A nanobody against the energy transducer TonB

Let's begin with the surface our nanobody covers on the energy transducer TonB. It centers on a short helical stretch rich in alanine, with a methionine among the alanines, and extends to a nearby tyrosine, a leucine and the end of the chain. The structures and outcomes here are all computed, so read every effect on binding as a prediction.

Here is the target: PSADQLGLFRQSMRDAVQAVANQVYPAAAQMAGQSGAAEVTFTYDNGQVTGIALSRSSGYPLLDQAALQAARIAHYPMPPQGFAGRVYSVTVEVIFRAAATSVDGD

And here is the starting nanobody: QVQLQESGGGLVQAGGSLRLSCAASGRITPDFVIGWFRQAPGKEREFVAAVDLRDDNTYNADSVKGRFTISRDNAKNTVSLQMNSLKPEDTAVYYCAAVHYDTSLGKWVFYWGQGTQVTVSS

Here is the predicted structure of the unmutated complex.
Amino acid sequence: PSADQLGLFRQSMRDAVQAVANQVYPAAAQMAGQSGAAEVTFTYDNGQVTGIALSRSSGYPLLDQAALQAARIAHYPMPPQGFAGRVYSVTVEVIFRAAATSVDGD
Amino acid sequence: QVQLQESGGGLVQAGGSLRLSCAASGRITPDFVIGWFRQAPGKEREFVAAVDLRDDNTYNADSVKGRFTISRDNAKNTVSLQMNSLKPEDTAVYYCAAVHYDTSLGKWVFYWGQGTQVTVSS
Repeated sequence: PSADQLGLFRQSMRDAVQAVANQVYPAAAQMAGQSGAAEVTFTYDNGQVTGIALSRSSGYPLLDQAALQAARIAHYPMPPQGFAGRVYSVTVEVIFRAAATSVDGD
Repeated sequence: QVQLQESGGGLVQAGGSLRLSCAASGRITPDFVIGWFRQAPGKEREFVAAVDLRDDNTYNADSVKGRFTISRDNAKNTVSLQMNSLKPEDTAVYYCAAVHYDTSLGKWVFYWGQGTQVTVSS
């Protein structure tokens, strides 16, 4: 595959993982105002993901655990034409941004 | 809706102890985290401690680690903050807070109590 095709492929992997980040964002991390980005590395083989590991900590154990879970539950696309039959090592950044805290007395 | 009511605040000498309680009522489900914030005069509200209702794991801000212990009475949805070795810089209004992700609104929702004053004298 070309460098451009590899770039689009890696972006699709990142997008798949990021799409589930809010689903796994721990409520305790939201309460504590924890934001950050973790890097997760995994093996991609024809739509199957294995070997999910943290490759760079966000600085917060809760967010790190959430990033690993996001990689586990993400809905990955099938390989593009020309990518089938190969195994890829993929590293993605998973971003967590805490919501602004508001005072809600009512 | 969720309602939170704090109690247990007061005046205490440095080195002393206080126990705050937060009674939570309304639609509380295991996906909530309940905890404490504080706000000292002229400062922003800051996180103190929290307990996750799903697994009872607890979390403390670094400034209170080893001195404050958050705990939960599962039978009553009551969350307590045991504050030991109090310092004048712990003087603040302490707020109980609860947070969860509201799937129908698609956002995080915070609920707050009215606050209880803790004053630590030298």

Numbering runs sequentially along each chain, without any antibody scheme. At the outset, the binder's V33, F37, F47, V99 and F110 surround target M31. Binder Y59 rests on target A28 and L62, while binder W108 lies against target Y25, A27, Q30 and A99. We compare each variant with the parent, meaning the best design so far.

We start in CDR3 with W108V, which is predicted to be very detrimental to binding. The tryptophan spans four target residues, and with valine there the complex has no reliable modeled arrangement. Presumably a small, branched side chain cannot cover the same ground.

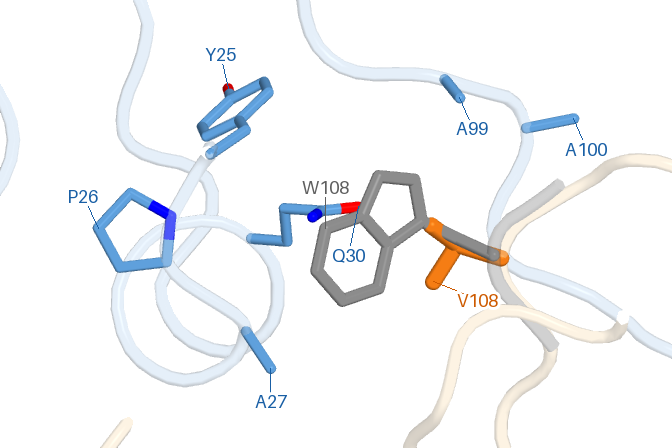
W108V beside target Y25, A27, Q30 and A99, with the old side chain gray, the new one orange and target residues blue. Each close-up shows one of several predicted models, with close polar atoms joined by dashes; the text follows the consensus of the predictions, so the two can differ.

With G35V and W108T in place, the binder is predicted to underperform the parent by a wide margin. Binder G35, in CDR1, only grazes target M31, and the variant again gives no trustworthy placement. Losing the tryptophan could be enough to explain this, but we cannot separate the two mutations.

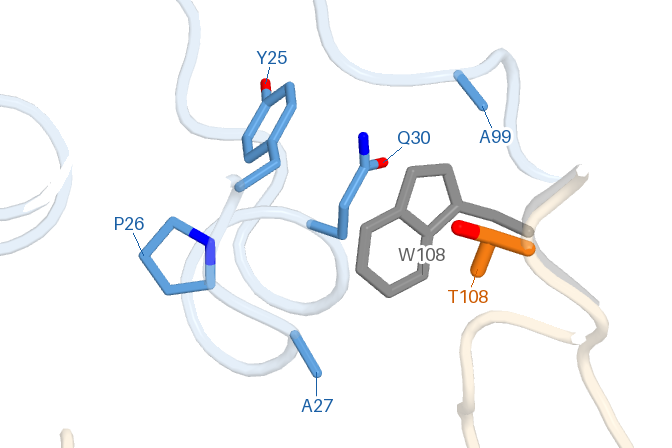
W108T near target Y25, A27 and Q30, with the variant laid onto the parent's pose.

Relative to the parent, F110V seems to strongly disfavor complex formation in the model. This CDR3 phenylalanine lies on target M31 and T101, and valine leaves the docking uncertain. It is probably too short to replace the ring.

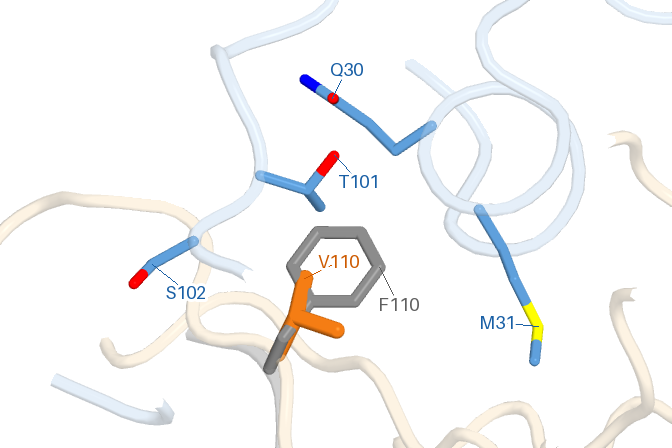
F110V beside target Q30, M31 and T101.

At the same position, F110W is predicted to be beneficial, and this variant becomes the parent. Tryptophan keeps target M31 and T101 and adds Q30, as we might expect of a broader ring. Elsewhere, binder A50 meets target M31 and binder Y101 meets target N22, while binder V99 leaves target A27 and binder W108 leaves target A99.

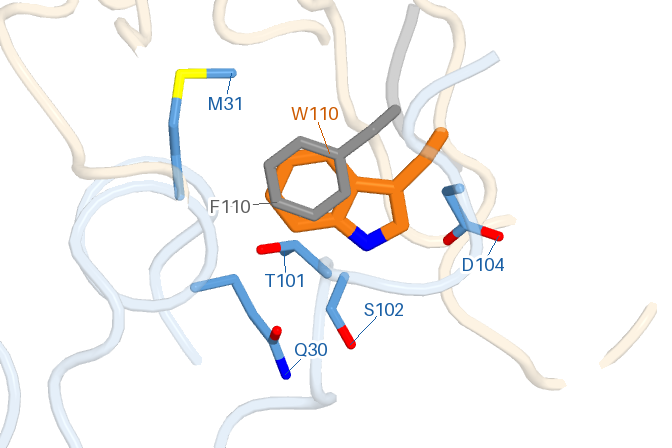
F110W beside target Q30, M31 and T101.

With A50W in CDR2, the binder roughly matches the parent in predicted binding, so we keep alanine. The tryptophan retains target M31, packs against A28 and hydrogen-bonds to its backbone, and binder R45 reaches target V103. But binder Y59 loses target A28 and L62, so the gains and losses may cancel.

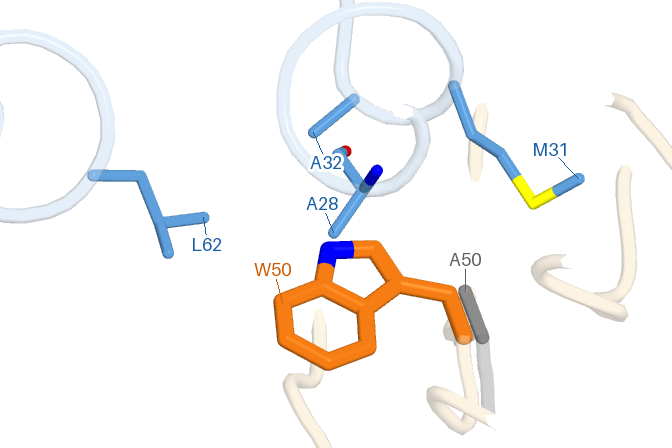
A50W among target A28, M31, A32 and L62.

In CDR1, V33S is predicted to favor complex formation, and we carry it forward. Valine touches target A27, A28 and M31, whereas serine touches just the alanines. Binder D52, Y59 and V99 now reach target A28, Q34 and A27 respectively, although binder W110 loses target Q30. My inference is that a smaller side chain lets its neighbors settle against the helix.

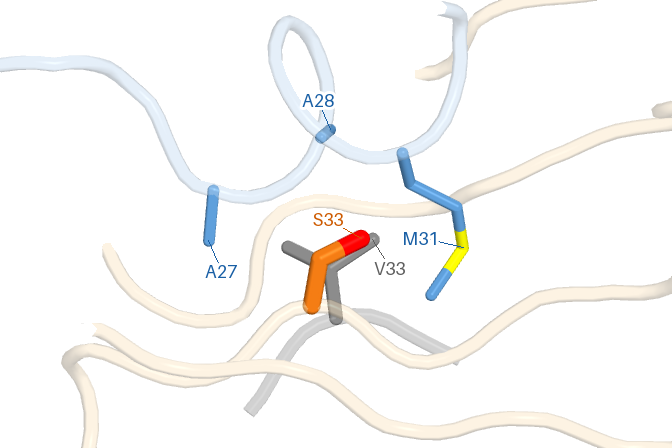
V33S facing target A27, A28 and M31.

Back in CDR3, W108F is highly detrimental to predicted binding. Phenylalanine holds target Y25 and Q30 but misses A27. Binder D52 and Y59 lose their newly gained contacts, even as binder S33 hydrogen-bonds to the target A28 backbone and binder W110 regains target Q30. Being aromatic is apparently insufficient here, and the full span of tryptophan seems to matter.

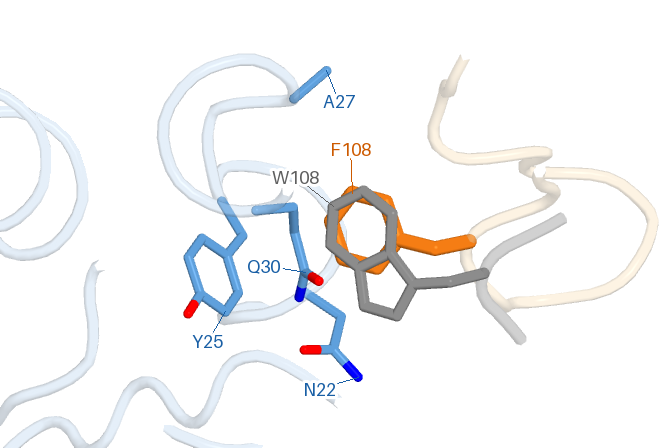
W108F beside target Y25, A27 and Q30.

With A50S and Y101Q together, the modeled binder falls far short of the parent. Serine touches target M31 just as alanine does. In CDR3, glutamine trades the tyrosine's packing on target N22 and Q23 for a hydrogen bond to the N22 backbone. Binder S33 and D52 also lose target A28, and binder Y59 loses target Q34. The lost packing may outweigh the new bond, though we cannot assign the cost to either mutation.

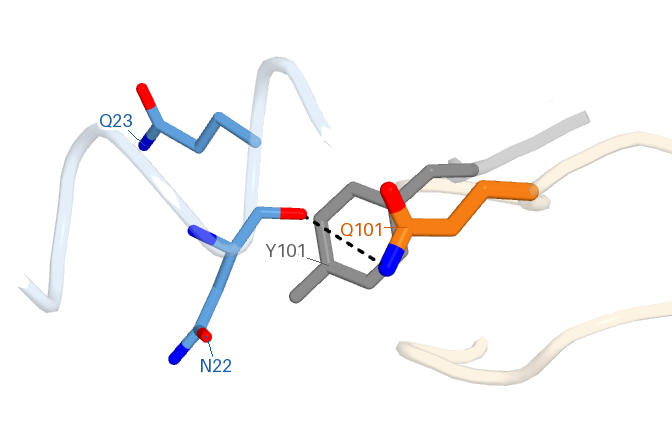
Y101Q beside target N22 and Q23.

In CDR2, D52G with Y59I is predicted to favor the complex, giving us a new parent. Glycine gives up the aspartate's hydrogen bond to the target A27 backbone and only skims A28. Isoleucine keeps target A28 and L62 and exchanges Q34 for A29 and A32, while binder A50 gains target A28. A branched aliphatic side chain plausibly suits these alanines, but the credit belongs to the pair.

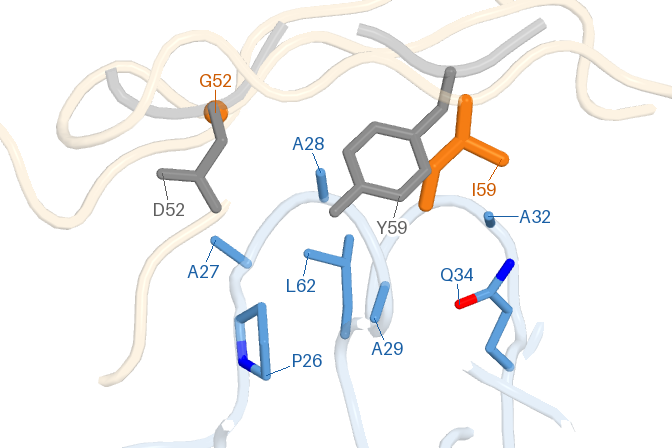
Y59I and D52G near target A27, A28, A29, A32 and L62.

For binding to the target, W110V is predicted to be detrimental. Tryptophan rests on target M31, whereas valine makes no lasting contact, and binder V99 loses target A27. As before, valine appears to lack the reach.

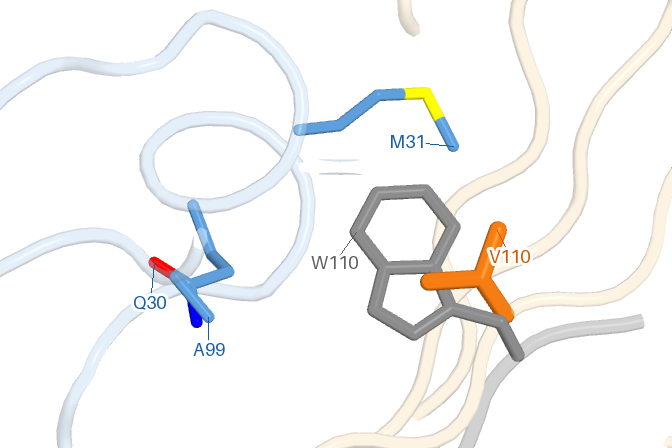
W110V near target Q30 and M31.

With I34V in CDR1, the binder is expected to perform about as well as the parent, which we keep. Both side chains only brush target M31, so removing one carbon probably changes little at the interface.

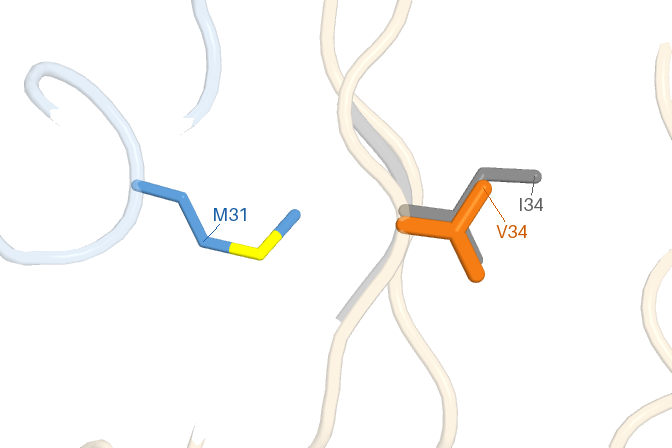
I34V near target M31.

In CDR3, T103V seems to leave predicted complex formation unaffected, and the parent stands. Threonine and valine are similar in shape, and each makes only marginal contact with target Q23.

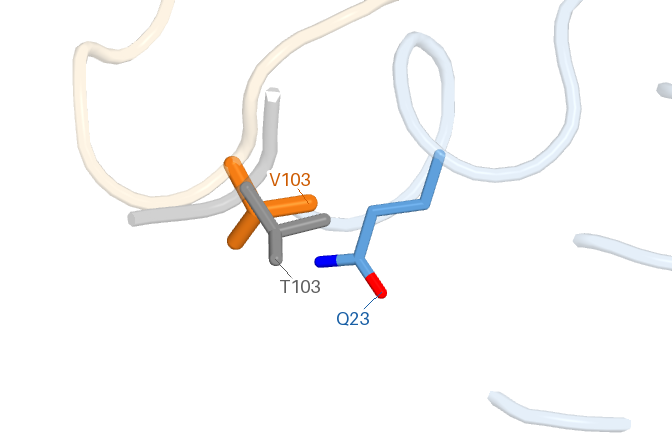
T103V near target Q23.

Returning to CDR2, I59P is predicted to be detrimental. Proline keeps target A28 and A32 but loses A29 and L62. Its compact ring likely cannot bridge the helix and the leucine as isoleucine does, and it may also constrain the backbone.

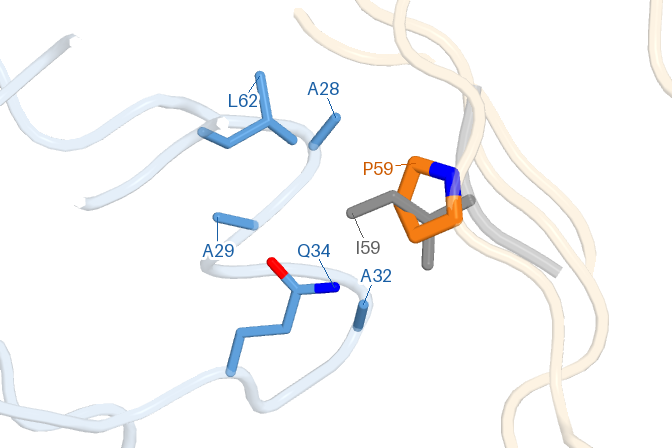
I59P near target A28, A29, A32 and L62.

With S33V, which restores the original residue, the binder is computed to do far worse than the parent. Valine regains target M31, but binder A50, I59 and V99 lose target A28, A29 and A27 respectively. This agrees with the earlier swap: extra bulk here appears to hold the neighbors off the helix.

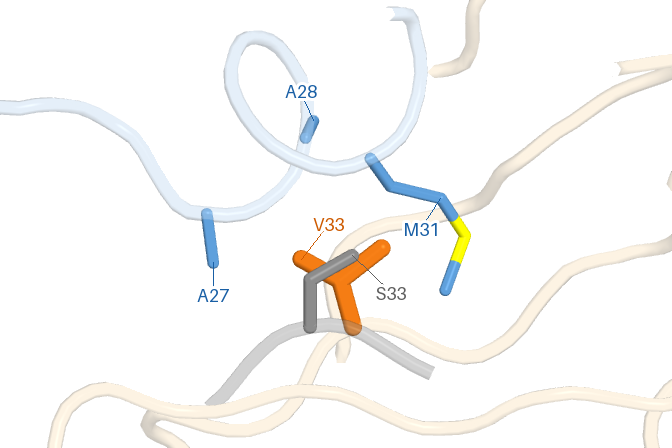
S33V facing target A27, A28 and M31.

Relative to the parent, W110K leaves predicted complex formation about the same, so tryptophan stays. The contacts do change. Lysine leaves target M31, packs on A100 and forms backbone-to-backbone hydrogen bonds with target T101 and V103. Binder W108 adds packing on target A100, a hydrogen bond to target N22 and a backbone pairing with target T101. This different grip on the target's tail may compensate for the missing ring.

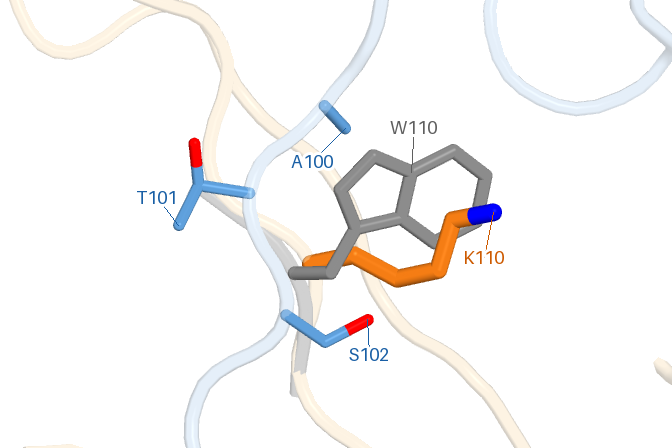
W110K near target A100, T101 and S102, with the old binder laid onto the new pose.

In CDR1, D31S with F32Y is predicted to be neutral, and we adopt neither. Both positions sit at the fringe of target A27 before and after, so the lost charge and added hydroxyl probably have little to act on.

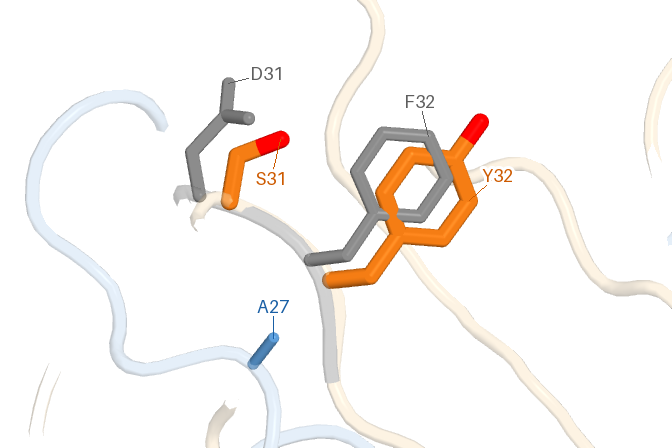
D31S and F32Y near target A27.

That leaves the design carrying V33S, D52G, Y59I and F110W as the overall best. It is predicted to bind far better than the starting nanobody, and its interface is modeled with confidence.

Here is its sequence: QVQLQESGGGLVQAGGSLRLSCAASGRITPDFSIGWFRQAPGKEREFVAAVGLRDDNTINADSVKGRFTISRDNAKNTVSLQMNSLKPEDTAVYYCAAVHYDTSLGKWVWYWGQGTQVTVSS

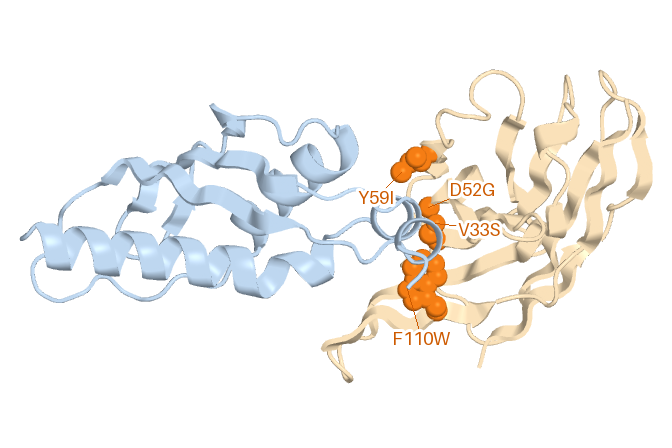
The final complex, with the target pale blue, the binder pale orange and the side chains that differ from the start as orange spheres.

So what does this target want? The predictions favor a close, largely nonpolar fit around its helix from A27 to A32, with binder F37, F47, A50, V99 and W110 gathered around target M31. They favor tryptophan at binder position 108, spanning target Y25, A27 and Q30. Tryptophan also suits binder position 110, although lysine does about as well through different contacts. Binder position 33 prefers a small serine. Isoleucine at 59, introduced alongside glycine at 52, links the target's alanines to its L62, and binder Y101 covers target N22.

The models argue against shrinking binder position 108, against valine at 33 or 110, against proline at 59, and against combining A50S with Y101Q. Modest changes at the binder's peripheral positions 31, 32, 34 and 103 offer no predicted gain. And when a mutation adds a contact or a hydrogen bond, check what its neighbors give up.